# Shaping a nanobody against a short chain dehydrogenase

The starting design is a nanobody whose CDR1 and CDR3 loops rest on a helix and neighbouring strand of a short chain dehydrogenase from Bacillales. Every structure and outcome here is computed, with nothing measured in a lab.

Target sequence: MDKTVVITGSNSGIGKAAAFRFAEEGYRVVMACRNLEKSKTVQQEIIKATNHPQIDLLALDISSFESIHRFHSYVNEAYPKIDILTIMQPF

Starting nanobody, numbered sequentially rather than by an antibody scheme: QVQLVESGGGLVQSGDSLRLSCTASGRTFGLFKLGWYRQAPGKRRELVADIDPDGDTDYADSVKGRFTISRDNTKDTVYLQMNSLKPEDTAVYYCNAKNEFQQADYWGKGTQVTVSS

In CDR1, L31 lies against the target helix at Y74, E77 and A78. In CDR3, F101 nestles among target L58, R70, F71 and Y74, its backbone hydrogen bonding to that of target A59. Binder E100 forms a salt bridge with target R70, binder N99 and Q102 hydrogen bond to target Y74, and binder Q103 touches target L36 and A59.

Each round edits the best nanobody so far, called the reference.

## CDR1 and the flank of CDR3

Problem 1. Binder T28 and G30 have no lasting target contact, and Q102 hydrogen bonds to target Y74. What would you expect from T28F+G30R+Q102T?

Solution. Expect stronger binding, probably; this becomes the reference. F28 covers target Y74, E77 and A78, R30 forms a salt bridge with target E77, and T102 leans on target Y74. Binder R27 now reaches the backbone of target E77, and binder L31 and P53 meet target R70, although N99 loses its contacts. The added aromatic surface and charge pairing plausibly help, but no edit is isolated.

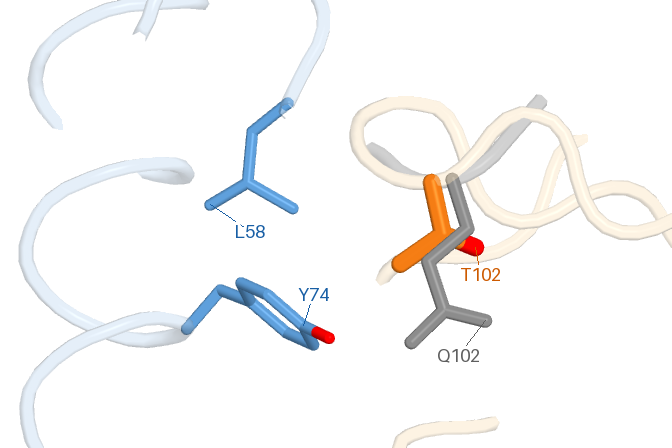
Q102T beside target L58 and Y74, with the old side chain gray, the new one orange and target residues blue. Only one of the repeated predictions is pictured each time, with dashes for its possible hydrogen bonds; the discussion ignores those that don't recur across predictions.

Problem 2. Binder Q103 touches target L36 and A59, while D105 has no regular partner. If the reference acquires Q103G+D105E, which way would predicted binding move?

Solution. Downward, most likely, so the reference stays. G103 only grazes target L36, E105 remains unengaged, and binder E100 loses a hydrogen bond to target S67. Glycine has no side chain, which probably costs useful packing.

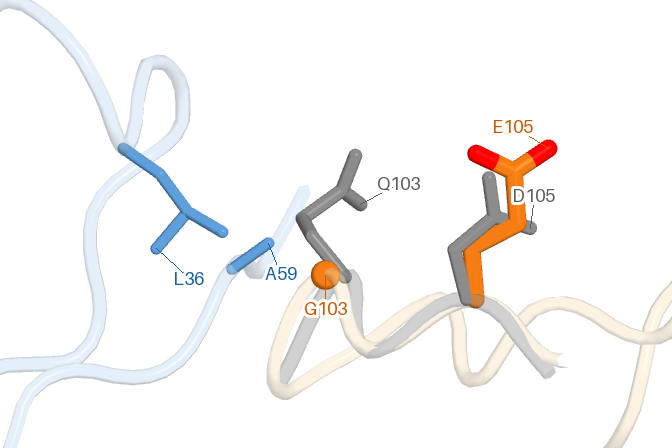
Q103G+D105E with target L36 and A59.

## The exposed face of the helix

Problem 3. Binder R27 lies against target E77, pairing with its charge and hydrogen bonding to its backbone; P53 rests on target R70. Is R27K+P53F predicted to bind less well than the reference?

Solution. Yes, far less well. K27 lets go, F53 sits on target S73 instead, and binder F28 leaves target Y74, although binder D52 gains a salt bridge to target R70. Lysine may lack arginine's reach, or the bulky ring may displace the loops.

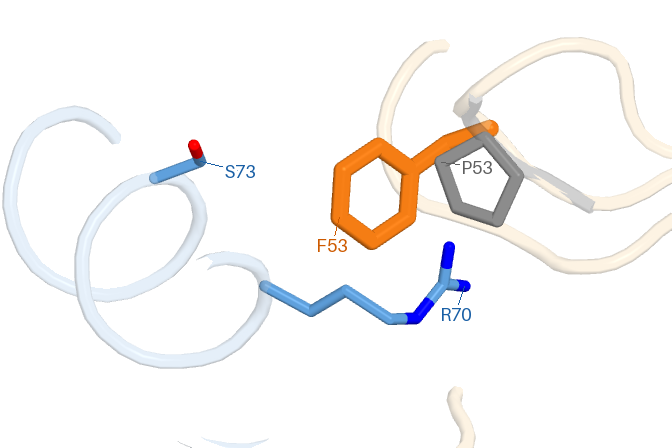
P53F near target R70 and S73, with the old binder laid onto the new pose.

Problem 4. Binder F28 covers target Y74, E77 and A78. Binder D54 and E100 form salt bridges with target R70, and E100 also bonds to target S67. Characterise the predicted outcome of F28Y+D54Y+E100A.

Solution. Greatly impaired binding is predicted. The variant cannot be placed reliably, so its contacts are unknown. Removing both acidic partners of target R70 is a plausible cause.

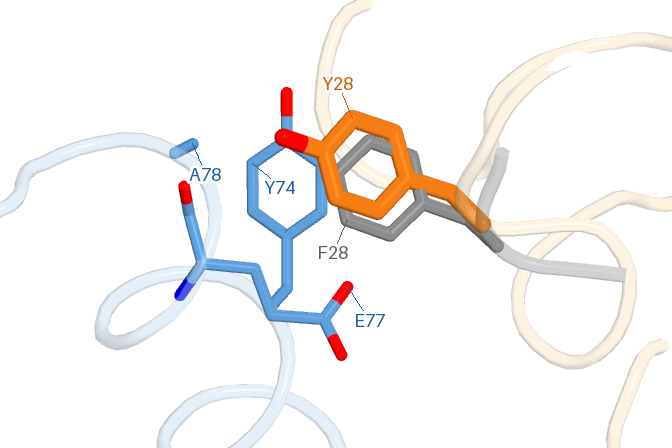
F28Y with target Y74, E77 and A78.

Problem 5. Binder L31 touches target R70 and Y74, while D56 has no lasting contact. Could you say whether the modelled binder attaches better after L31D+D56R?

Solution. Yes, it is predicted to attach better, and both edits join the reference. D31 keeps contact only with target Y74, R56 finds no partner, and binder T102 slips off target Y74. These contacts do not explain the gain.

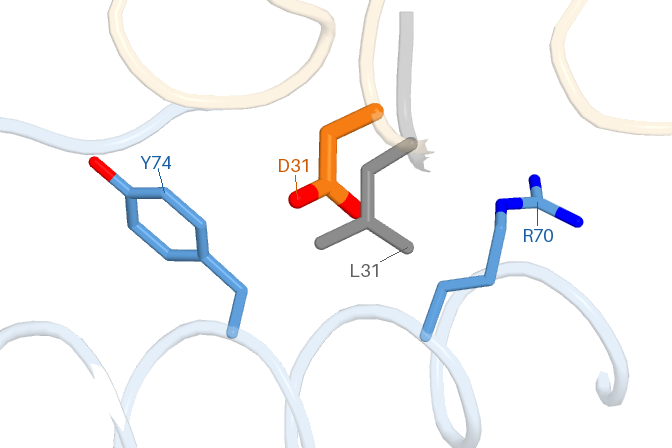
L31D with target R70 and Y74.

## The helix and the groove beside it

Problem 6. Binder F28 covers target Y74, E77 and A78, D31 touches target Y74, and F101 fills the groove among target L58, R70, F71 and Y74. What would you expect from F28M+D31S+F101I?

Solution. Expect much weaker binding. M28 and I101 keep the same neighbours, but S31 merely brushes target Y74, and binder R27 loses its bonds to target E77. Methionine and isoleucine may fit these surfaces less snugly than flat aromatic rings do.

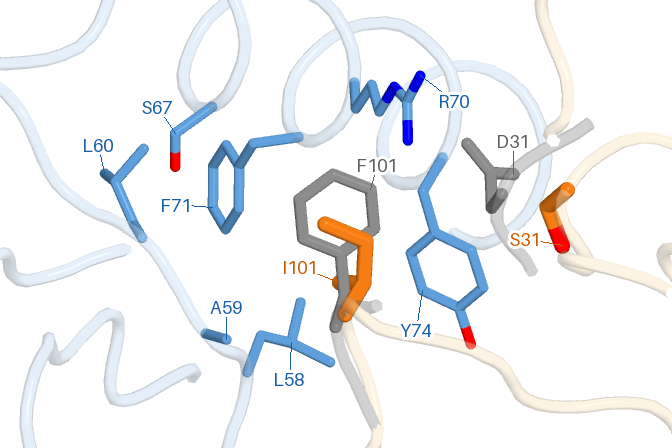
F101I+D31S amid target L58, A59, R70, F71 and Y74.

Problem 7. Binder R27 and R30 form salt bridges with target E77, as D54 does with target R70. Supposing the reference acquires R27K+R30N+D54Q, where would predicted binding go?

Solution. Sharply downward, most likely. K27 and N30 disengage, while Q54 touches target R70 without a charge to pair with it. The lost salt bridges probably matter, and keeping a positive charge at binder position 27 does not preserve its contact.

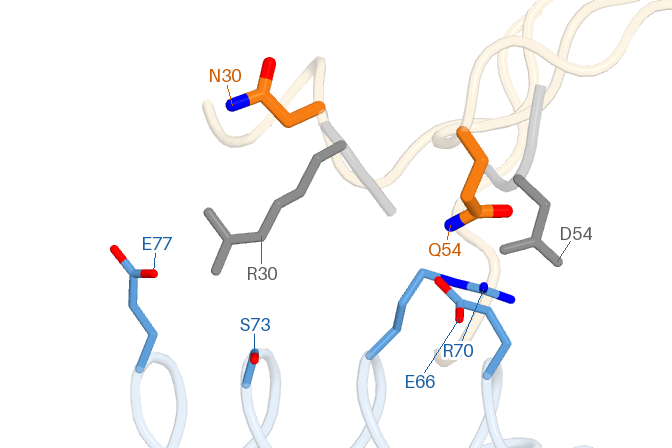
D54Q+R30N with target E66, R70, S73 and E77.

Problem 8. Binder F28 lies over target Y74, E77 and A78, while D54 and E100 pair with target R70. Is F28L+D54I+E100P expected to bind less well than the reference?

Solution. Yes, far less well, with no trustworthy arrangement predicted. As in round 4, the acids facing target R70 are gone, a likely cause. Proline could also distort the backbone just before binder F101.

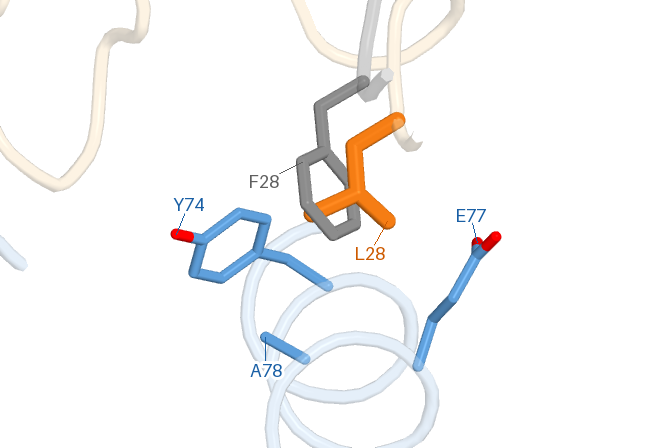
F28L with target Y74, E77 and A78.

Problem 9. Binder R27 and R30 hold target E77, and F101 occupies the groove by target L58 and F71. Characterise the modelled outcome of R27L+R30K+F101H.

Solution. Modelled binding is severely impaired, and the nanobody's position is uncertain. Leucine cannot form a salt bridge, lysine offers fewer hydrogen bonds than arginine, and histidine is rather polar for this groove; any of these could contribute.

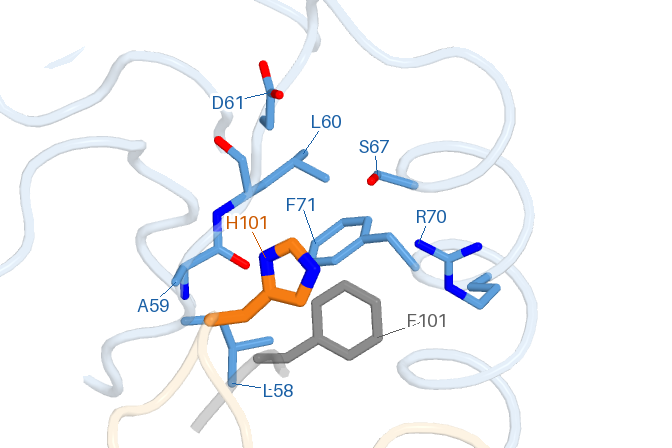
F101H near target L58, A59, R70 and F71, with the variant laid onto the earlier design's pose.

Problem 10. Binder R27 bonds to target E77, D31 touches target Y74, and F101 sits against target L58 and F71. Could you say whether R27S+D31N+F101L is predicted to attach better?

Solution. No, it is predicted to attach much less well. Without a dependable structure, we can only suspect the loss of arginine's long reach and phenylalanine's broad ring.

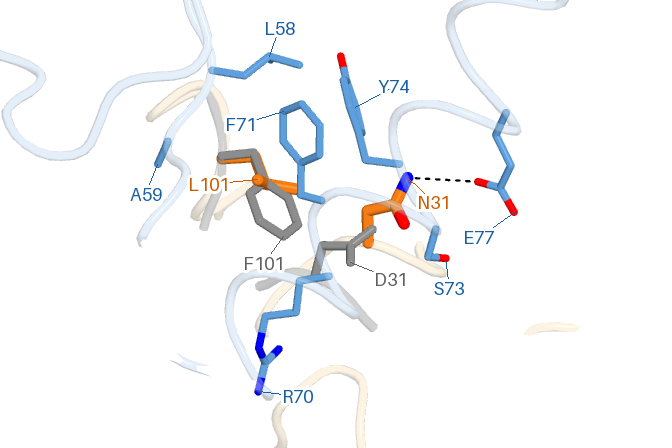
F101L+D31N amid target L58, R70, F71, Y74 and E77.

Problem 11. Binder R30 pairs with target E77, and F101 nestles among target L58, R70, F71 and Y74. What would you expect if R30Y+F101R were applied?

Solution. Expect far weaker binding, with no clear placement on the target. Arginine would bring charge into a largely hydrophobic site beside the positive target R70, while tyrosine gives up a salt bridge. Either could be costly.

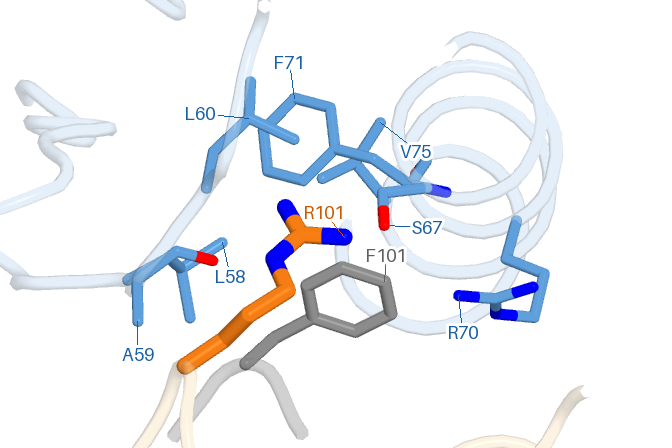
F101R near target L58, R70, F71 and V75, with the variant overlaid on the earlier design's pose.

## Around target R70, Y74 and E77

Problem 12. Binder R30 forms a salt bridge with target E77, and P53 rests on target R70. If the reference takes on R30H+P53D, which way would computed binding move?

Solution. Steeply downward, most likely, and no convincing complex emerges. An acid near target R70 looks attractive, but proline may be needed to shape CDR2, and mostly neutral histidine probably replaces arginine poorly.

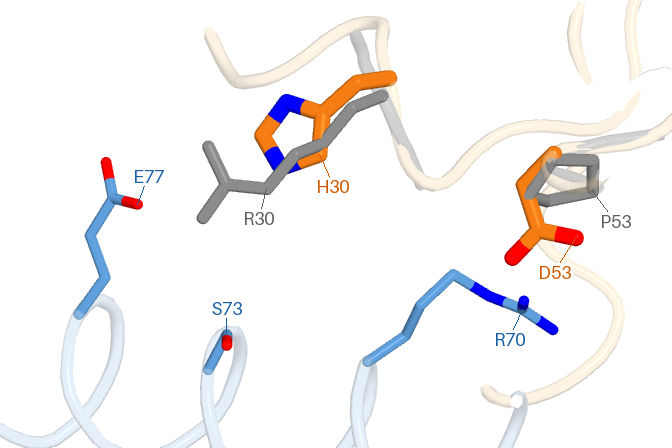
R30H+P53D near target R70, S73 and E77, with the variant laid onto the earlier design's pose.

Problem 13. Binder R30 pairs with target E77, and D31 leans on target Y74. Is R30Y+D31G predicted to bind less well than the reference?

Solution. Yes, much less well, and the predicted placement is too uncertain to give contacts. The missing charge at binder position 30 is again a suspect, and glycine may also loosen CDR1.

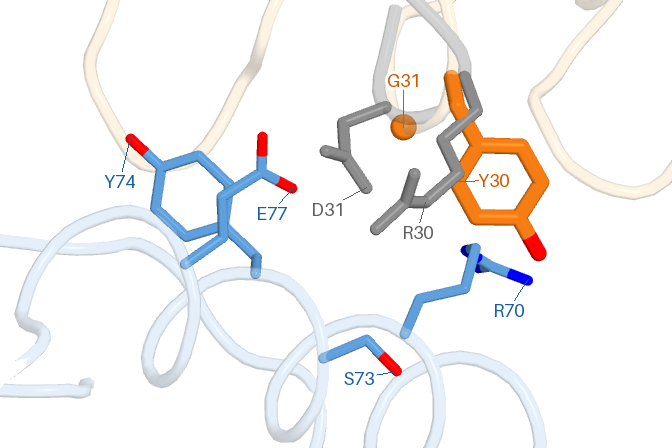
R30Y+D31G near target R70, S73, Y74 and E77, with the variant overlaid on the earlier design's pose.

Problem 14. Binder D31 touches target Y74, while A104 has no lasting contact. Characterise the predicted outcome of D31Y+A104K.

Solution. Improved binding is predicted, making this the reference. Y31 spreads across target R70, S73 and Y74, hydrogen bonding to target E77 and the backbone of target Y74. K104 stays unengaged, and binder R27 loses its salt bridge. Tyrosine's combination of ring and hydroxyl probably suits this partly polar surface, though K104 may contribute indirectly.

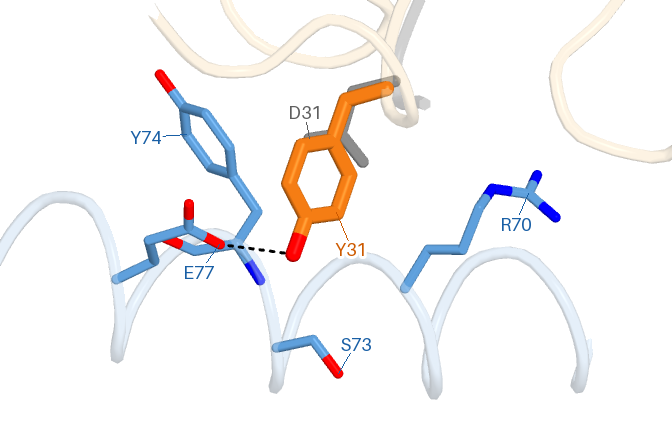
D31Y with target R70, S73, Y74 and E77.

Problem 15. Binder F101 contacts target L58, R70, F71 and Y74, and Q103 touches target L36 and A59. Could you say whether the modelled binder attaches better after F101Y+Q103E?

Solution. No, modelled attachment is far poorer. Y101 hydrogen bonds to the backbone of target F71 but leaves target R70, while E103 keeps the same neighbours. Binder P53 also leaves target R70, and binder D54 approaches the like-charged target E66. Accommodating the hydroxyl may shift the interface, although the new acid could share the blame.

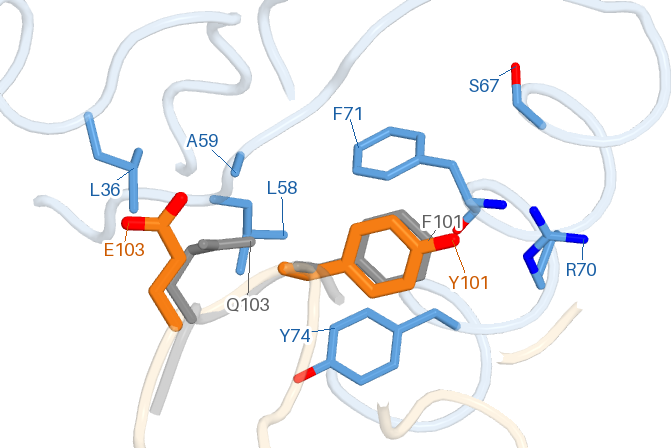
F101Y+Q103E amid target L36, L58, A59, R70, F71 and Y74.

Problem 16. Binder Y31 engages target R70, S73, Y74 and E77, and D54 pairs with target R70. What would you expect from Y31R+D54G?

Solution. Expect much weaker binding, so the reference stands. R31 hydrogen bonds to target S73 and forms a salt bridge with target E77, but binder positions 31, 53 and 54 all lose target R70. The new bonds apparently cannot make up for that loss.

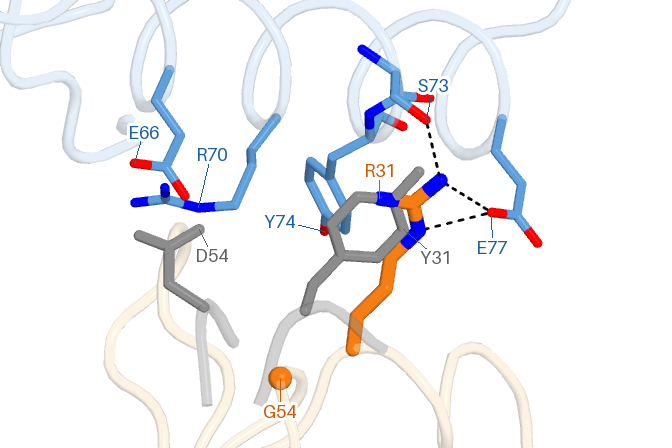
Y31R+D54G with target E66, R70, S73, Y74 and E77.

## The whole interface

The best design comes from round 14. It carries T28F+G30R+L31Y+D56R+Q102T+A104K, has a confidently modelled interface, and is predicted to bind far better than the start.

Final sequence: QVQLVESGGGLVQSGDSLRLSCTASGRFFRYFKLGWYRQAPGKRRELVADIDPDGRTDYADSVKGRFTISRDNTKDTVYLQMNSLKPEDTAVYYCNAKNEFTQKDYWGKGTQVTVSS

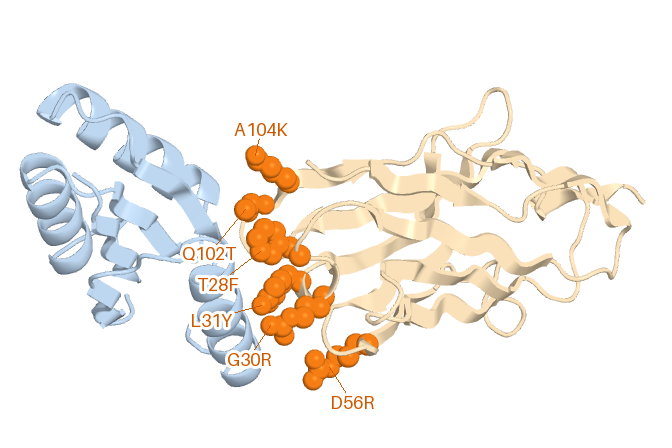
The final complex, with the target pale blue, the binder pale orange and side chains that differ from the start as orange spheres.

Because edits always come in groups, the preferences at single positions are inferences. Along the target helix, the predictions favor aromatic binder residues F28 and Y31 around target Y74, with arginines at binder positions 27 and 30 facing target E77. Around target R70, they favor the binder acids D54 and E100, supported by compact P53. In the groove they favor binder F101, a nonpolar ring whose backbone pairs with target A59, with binder Q103 packing nearby.

The predictions disfavor designs that remove those charged partners, swap those arginines for lysine, or put an aliphatic, polar or charged side chain at binder position 101. They also favor keeping the hydrogen bond from binder E100 to target S67, which disappears in every losing variant that can be reliably placed.